# Shaping a minibinder against methylmalonyl-CoA epimerase

The target is methylmalonyl-CoA epimerase: MTFGPITLDHIGVAAPLLDTAAPFWTLLGLVQGDHDERVEDQGVVTRFFATNDQGTRPPARIELLEPTGPDTPIGRFLERRGPGVQQVCFRVGDLDGLIRHLMENGVRMIDETPRQGAGGMRIAFVHPKSTGGVLVELASPGHGA

The starting design is an 80-residue minibinder: SALSPPTQEKVEKSAGSMRSFIILWAADSGMFDNPSEEEEEEGFKAFLKNMFPGVELTDAEKAELREIFLSKLRRIFGLQ

Backbone model:
Amino acid sequence: MTFGPITLDHIGVAAPLLDTAAPFWTLLGLVQGDHDERVEDQGVVTRFFATNDQGTRPPARIELLEPTGPDTPIGRFLERRGPGVQQVCFRVGDLDGLIRHLMENGVRMIDETPRQGAGGMRIAFVHPKSTGGVLVELASPGHGA
Amino acid sequence: SALSPPTQEKVEKSAGSMRSFIILWAADSGMFDNPSEEEEEEGFKAFLKNMFPGVELTDAEKAELREIFLSKLRRIFGLQ
């Protein structure tokens, strides 16, 4: 069964402050993105750090997630769990096919059909009970990637 | 509907944002299967702060938004 390649798109890492968390990732050798993105209705500011894997396009990234306040999803994550990996996102060629396959095999999906995500991506979340407790996002380009 | 036209329009245009908020909010609290009433209320209050910052909503508007929010939250949790 093939649904196109499955590659790591990014790992979301919650941190209280981007500037305090960022130095390790650049010292590791990742390439910091040009700017931070503020997503006001989700209460978060994000910064990406790209791996330099020559064979994977686009490269996998670390996404640092800073909350804009305590009453936000990332603020709640930090309060309850402390800094750490908040989600893992995989790119998938055939998202619709993969969702059907997962559901047919007893995987609980939060999103049973793709929906619009950021950056022209179609997305679907997997229920953490099926992943061993990790919030997993599946994504595919909306128009011809 | 108790929602003013601008608020109704924002709810309709922000349906994806509401869903994402609920998913991200619930992921860290173990709410995915069985939120308590207190967890539901905390989520709704946080949602209002983030989606309608600084907006004066009437009691009737808050009640309707609460029903919309809880309906989506329960659908997300109650499936399978």
């Amino acid at each position: 069964m093939t649904f196109g390649p499955i590659t790591l798109d990014h790992i979301g890492v919650a941190a209280p402050l981007l500037d305090t968390a960022a130095p390790f990732w650049t010292l590791l050798g990742l390439v910091q993105g040009d700017h931070d993105e503020r997503v006001e209705d989700q209460g978060v500011v994000t910064r990406f750090f790209a791996t330099n894997d020559q064979g994977t396009r686009p490269p996998a990234r670390i996404e640092l997630l800073e909350p804009t306040g305590p009453d936000t999803p990332i603020g709640r994550f930090l309060e309850r769990r402390g800094p750490g990996v908040q989600q893992v996102c995989f790119r998938v060629g055939d998202l619709d096919g993969l969702i059907r396959h997962l559901m047919e095999n007893g995987v609980r999906m939060i999103d049973e059909t793709p929906r619009q995500g950021a950056g022209g991506m179609r997305i679907a979340f997997v229920h953490p009970k099926s992943t061993g407790g990790v919030l997993v996002e599946l994504a595919s380009p909306g128009h011809g990637a | 509907s108790a929602l003013s036209p601008p608020t109704q329009e924002k709810v309709e245009k922000s349906a994806g944002s509401m869903r994402s908020f609920i998913i991200l909010w619930a992921a860290d609290s173990g709410m995915f299967d069985n939120p308590s009433e207190e967890e539901e209320e905390e989520g709704f209050k946080a949602f209002l702060k983030n989606m309608f910052p600084g907006v004066e909503l009437t009691d009737a508007e808050k009640a309707e938004l609460r029903e919309i929010f809880l309906s989506k939250l329960r659908r997300i949790f109650g499936l399978q």

All structures and binding effects here are model predictions, so experiments might show something different.

## The binder's first helix and its neighbors

What happens when S17Y puts a large aromatic ring on the binder's first helix? Computed binding falls sharply relative to the starting design, which stays the template, the best design so far. Binder Ser17 hydrogen-bonds to target Asp41 and makes a backbone hydrogen bond to target Gln42. The tyrosine variant cannot be placed reliably, perhaps because the ring needs more room than this site offers.

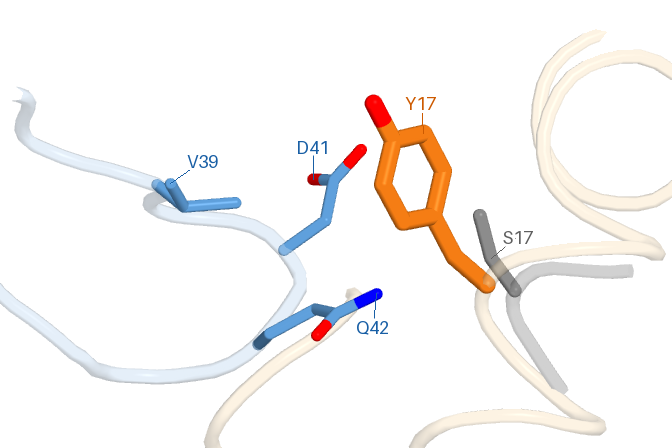
S17Y, with the old side chain in gray, the new one in orange, and target Val39, Asp41 and Gln42 in blue. Only one of the repeated predictions is pictured each time, with dashes for its possible hydrogen bonds; some don't hold up in repeat predictions, and the text doesn't count them.

How does S20Q on the first helix fare together with A46Y on the second? The pair is predicted to be strongly deleterious. In the template, Ser20 hydrogen-bonds to target Arg115 and Ala46 rests against target Asp71. Both mutations add bulk, but the variant has no dependable docked structure, and this round cannot separate their effects.

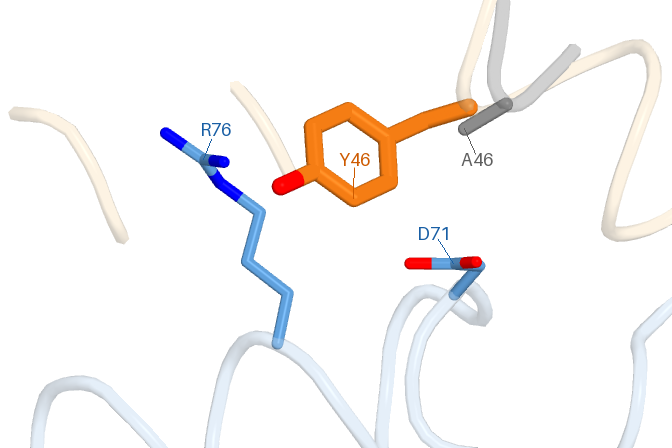
A46Y beside target Asp71 and Arg76.

Can a tryptophan move one turn along the first helix, through W25Q and S29W? This variant scores far below the template. Binder Trp25 lies across target Thr72, Pro73 and Arg76, whereas Ser29 only grazes target Arg76 and Arg80. The new arrangement is uncertain, but a ring at position 29 apparently cannot stand in for one at 25.

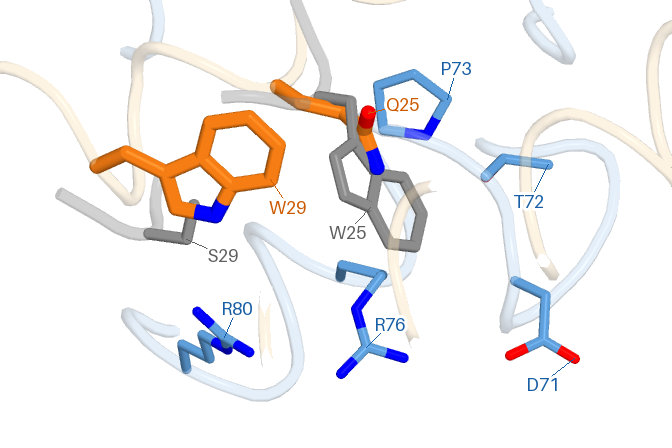
W25Q and S29W with target Thr72, Pro73, Arg76 and Arg80.

What comes of pairing L24N on the first helix with R75E on the third? Computed binding goes up substantially, and both mutations enter the template. Binder Leu24 leans on target Pro73. Asn24 keeps that contact and adds hydrogen bonds to target Gln86 and Gln87, since its similarly sized side chain can both donate and accept them. Binder position 75 has no steady target contact before or after, so Asn24 is the likelier cause, though neither mutation is tested alone.

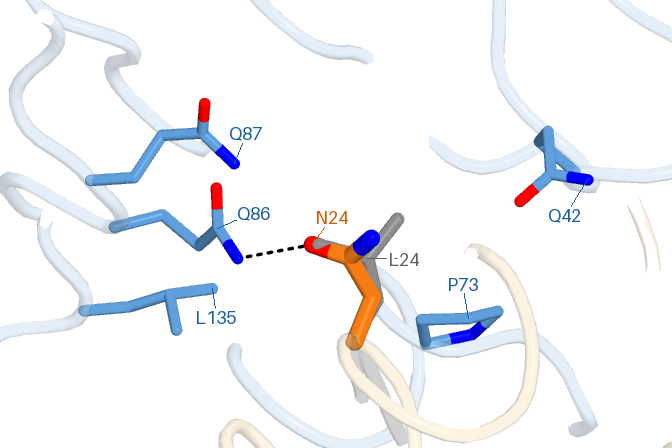
L24N among target Pro73, Gln86 and Gln87.

How does the new template respond to S17H with A46Y? The combination is predicted to be very harmful. It replaces binder Ser17, the partner of target Asp41 and Gln42, and binder Ala46, which sits against target Asp71. No reliable complex emerges. Rings may crowd either site, as the earlier rounds at these positions also suggest.

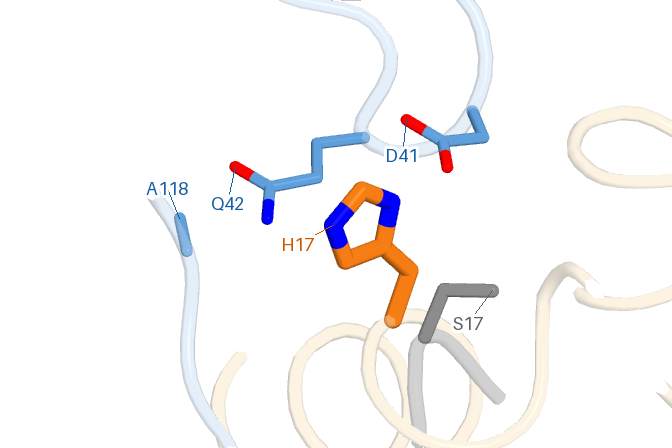
S17H near target Asp41, Gln42 and Ala118.

## The hydrophobic contacts

Does it matter if I23V trims one carbon from a first-helix side chain? The variant is predicted to bind more weakly. Binder Ile23 nestles against target Ile110 and Phe125. Valine keeps both and also reaches target Leu135, while binder Trp25 loses a contact with target Asp71. These contacts do not clearly explain the decline, although the smaller residue may fill the nonpolar patch less snugly.

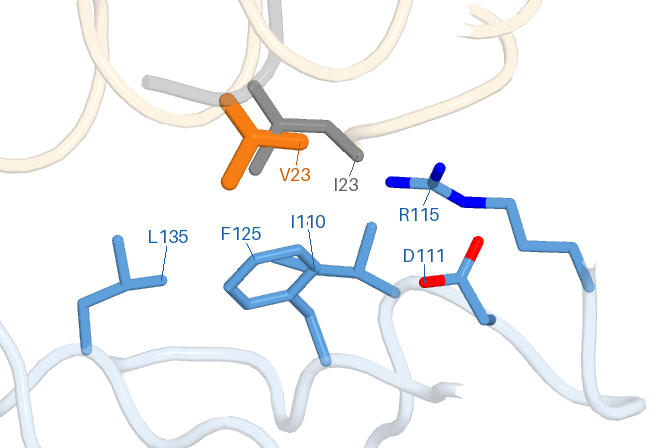
I23V with target Ile110, Phe125 and Leu135.

What if W25E exchanges the first helix's tryptophan for a negative charge? Computed binding goes down steeply. Glu25 forms salt bridges with target Arg76 and Arg80, but gives up the ring's contacts with target Asp71, Thr72 and Pro73. Binder Arg19 also loses its hydrogen bond to the backbone of target Ile110, and binder Phe21 parts from target Gln42. Charge pairing seems a poor substitute for a broad ring that helps seat the helix.

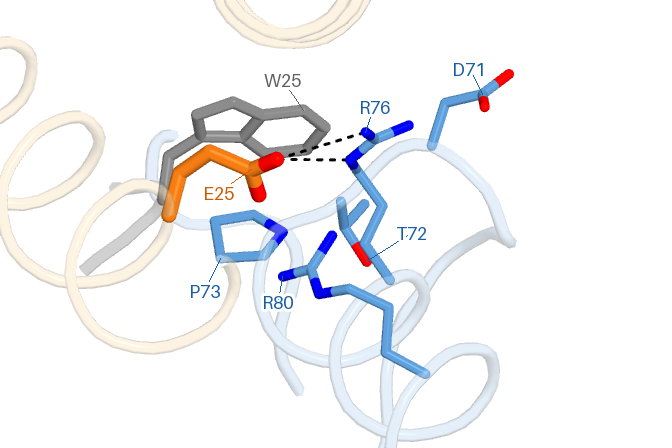
W25E beside target Asp71, Thr72, Pro73, Arg76 and Arg80.

How does F77M, on the binder's third helix, turn out? It is predicted to be beneficial and joins the template. The binder's Phe77 lies against target Ile110, while Met77 only brushes target Arg108 and His127. Elsewhere, binder Gly16 gains a backbone hydrogen bond to target Arg115. The local contacts do not account for the gain; the flexible methionine may let the binder settle differently.

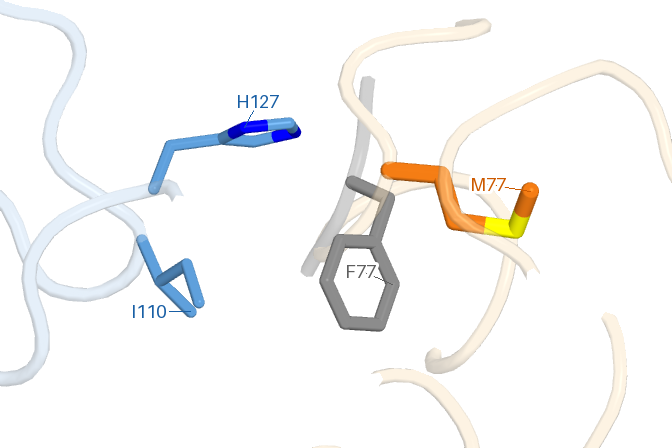
The binder's F77M with target Ile110 and His127.

## The binder's loop and the helices beside it

What does D33E do in the loop after the first helix? The mutation is predicted to be neutral, and the template keeps aspartate. Binder Asp33 forms a salt bridge with target Lys129, which the longer Glu33 hardly meets. That bridge probably contributes little, as is common for charge pairs exposed to water.

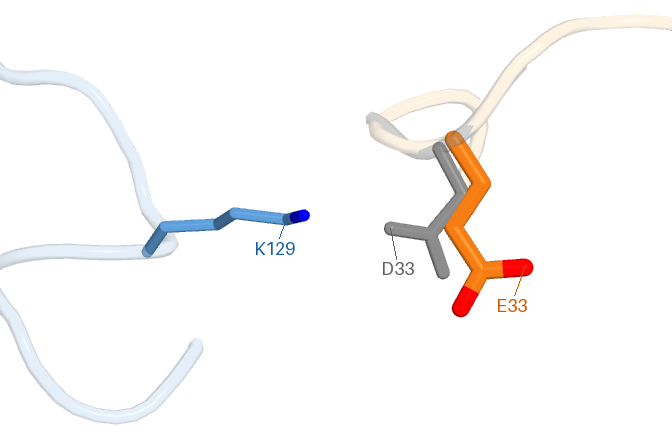
D33E next to target Lys129.

What follows when S17N and D28I alter the first helix together? The variant scores below the template. Asn17 preserves serine's hydrogen bonds to target Asp41 and Gln42. Binder Asp28 touches target Pro73 and Phe77 and hydrogen-bonds to Gln86, whereas Ile28 lies against target Arg76, Phe77, Arg80 and Arg81. Binder Ser29 also loses a backbone hydrogen bond to target Arg80. The branched isoleucine may fit awkwardly, but a cost from Asn17 cannot be excluded.

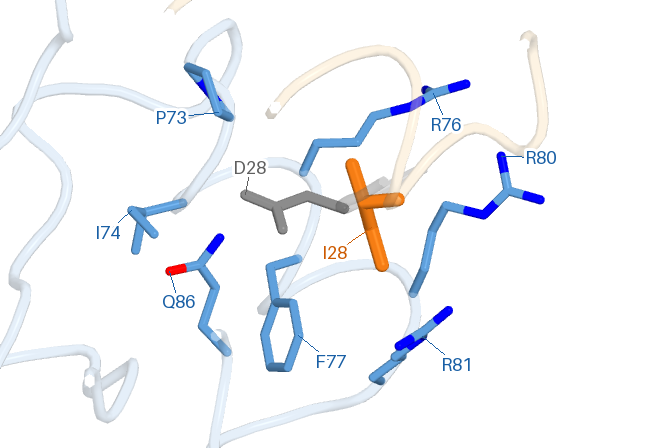
D28I among target Arg76, Phe77, Arg80, Arg81 and Gln86.

How about F21I on the first helix with K49M on the second? Together they are predicted to be highly deleterious. In the template, Phe21 covers target Gln42 and Pro73 and makes a backbone hydrogen bond to Gln42, while Lys49 forms a salt bridge with target Asp71. The variant's placement is unresolved, and losing the flat ring, the positive charge or both could be responsible.

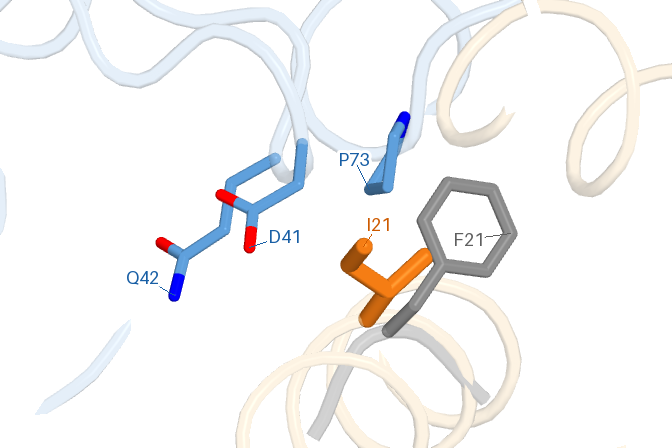
F21I with target Asp41, Gln42 and Pro73.

Is there room on the first helix for S20W? Computed binding goes down. Trp20 trades serine's hydrogen bond to target Arg115 for contact with target Gln42 and Pro73. Binder Lys10 and Ser14 pick up polar contacts with target Asp41, but Ser17 loses its hydrogen bonds to target Asp41 and Gln42, and Gly16 its bond to Arg115. The rigid ring seems to fit only by disturbing its neighbors.

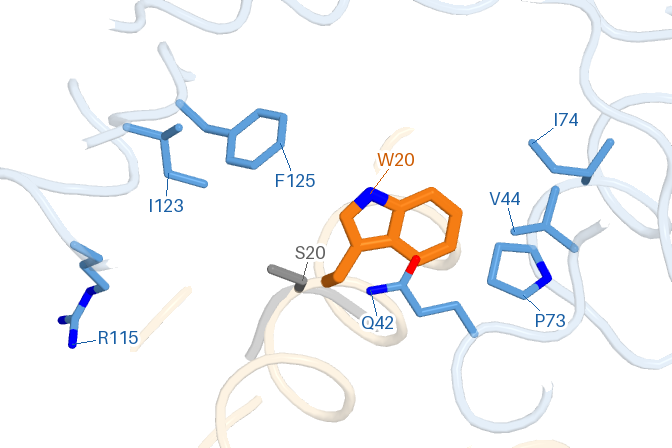
S20W among target Gln42, Pro73, Arg115 and Phe125.

## Around the target's Asp71 loop

What is the effect of W25D combined with A46I? The design is predicted to bind much more weakly. Binder Trp25 spans target Thr72, Pro73 and Arg76, with binder Ala46 alongside at Asp71. The variant yields no trustworthy structure. Given the result for W25E, replacing the ring with an acid may be enough to explain the drop, which leaves the role of Ile46 open.

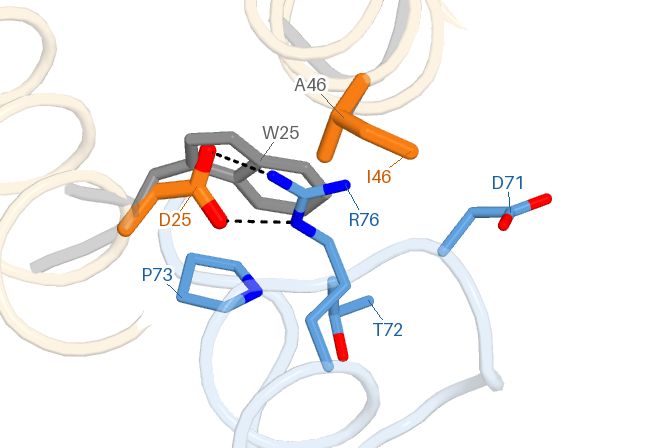
W25D and A46I with target Asp71, Thr72, Pro73 and Arg76.

Where do N50H on the second helix and G78N in the binder's tail lead? This pair scores far below the template. Binder Asn50 hydrogen-bonds to the backbone of target Asp71, while His50 instead rests against target Asp41 and Thr72. Binder Gly78 skims target Arg108, Asn78 has no lasting contact, and binder Ser29 comes away from target Arg76. The missing hydrogen bond is a plausible cause, though it is not isolated here.

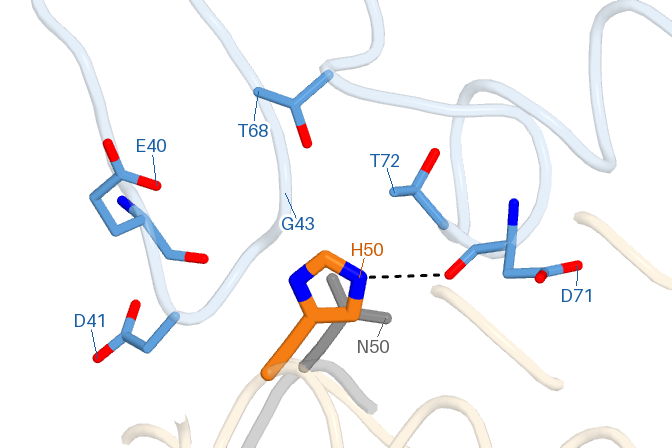
N50H near target Asp41, Asp71 and Thr72.

And if that position changes alone, through N50F? The mutation is predicted to be severely harmful. Phenylalanine's side chain cannot reproduce the hydrogen bond from binder Asn50 to the target's Asp71 backbone, and the variant has no well-defined position on the target. Both rounds at position 50 suggest that a compact amide suits this loop better than a ring.

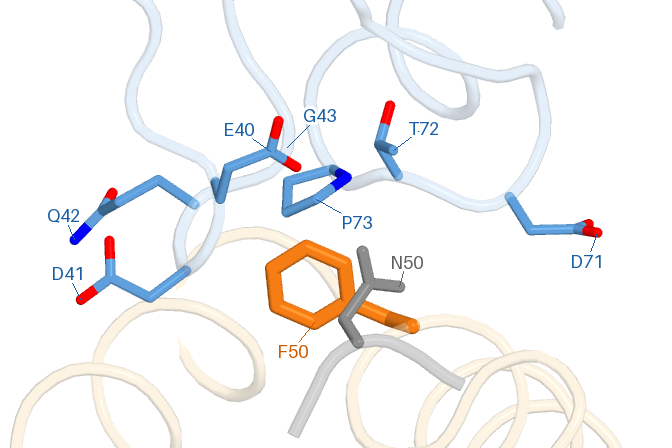
N50F with target Asp41, Gln42, Asp71 and Thr72.

## The first helix against the target's strands

What do S20R and D28A bring to the first helix? They are predicted to be helpful, and both pass into the template. Arg20 gives up serine's bond to target Arg115, stretches along target Gln42 and Phe125, and forms a salt bridge with Glu137. Ala28 loses aspartate's bond to target Gln86 and sits against target Arg76 and Phe77.

Elsewhere, binder Glu75 gains a salt bridge with target Arg115 as Gly16 loses its bond there, and binder Ile23 and Asp33 add contact with target Leu135 and Lys129, respectively. Unlike tryptophan, flexible arginine leaves binder Ser17's hydrogen bonds intact and finds an opposite charge. That may explain the gain, but the credit belongs to the pair.

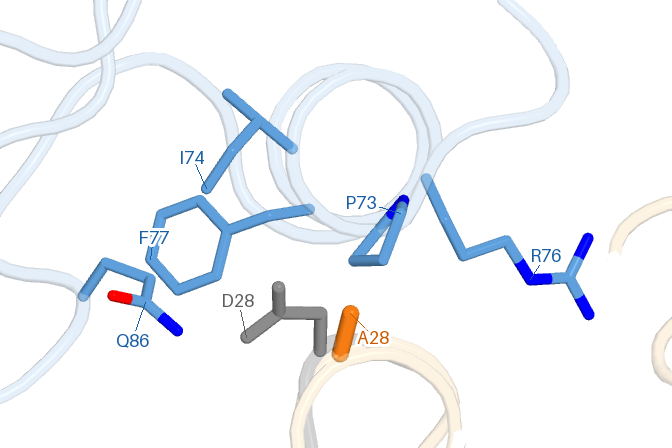
D28A beside target Pro73, Arg76, Phe77 and Gln86.

Does lengthening an amide through N24Q make a difference? It is predicted to be harmless but no improvement, so Asn24 stays. Binder Gln24 still touches target Pro73 and hydrogen-bonds to Gln86, but lacks asparagine's bond to target Gln87. That bond appears dispensable when an amide still engages Gln86.

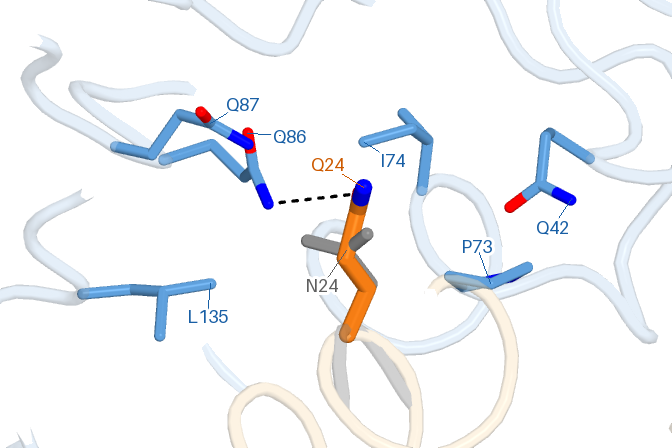
N24Q among target Pro73, Gln86 and Gln87.

## The whole interface

The best design of the series carries S20R, L24N, D28A, R75E and F77M, and is predicted to bind far more tightly than the start.

Its sequence is: SALSPPTQEKVEKSAGSMRRFIINWAAASGMFDNPSEEEEEEGFKAFLKNMFPGVELTDAEKAELREIFLSKLREIMGLQ

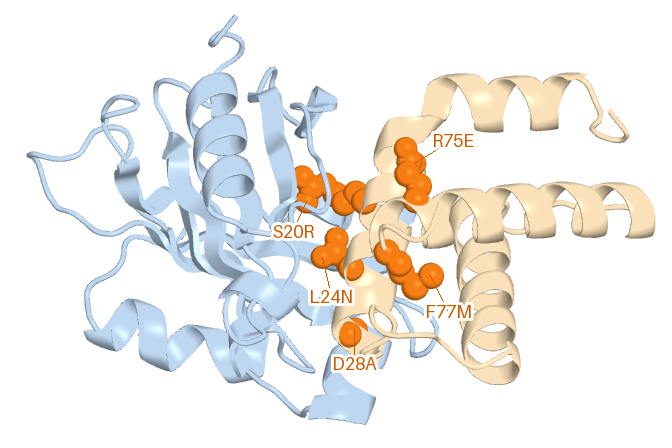
The final complex, with the target in pale blue, the binder in pale orange and the side chains that differ from the start as orange spheres.

So what does this target want from a binder? The predictions favor a first helix that combines nonpolar packing with well-placed polar groups. Binder Trp25 supplies a broad ring over target Pro73 and its neighbors, and Ile23 suits target Ile110 and Phe125 better than valine does. A small hydrogen-bonding residue is favored at position 17, facing target Asp41, as is asparagine at position 50 on the second helix, facing the target's Asp71 backbone.

With less certainty, because the evidence comes mostly from paired mutations, the predictions favor an amide at 24 for target Gln86, arginine at 20 for target Glu137, and alanine at 28. They likewise support keeping binder Phe21, Ala46 and Lys49. On the third helix, methionine is preferred to phenylalanine at 77, and Glu75 can pair with target Arg115. Either acid serves at binder position 33.

The changes to avoid, by these predictions, are rings at binder positions 17 and 50, tryptophan at 20, and trading Trp25 for a polar or acidic side chain, even one that gains salt bridges.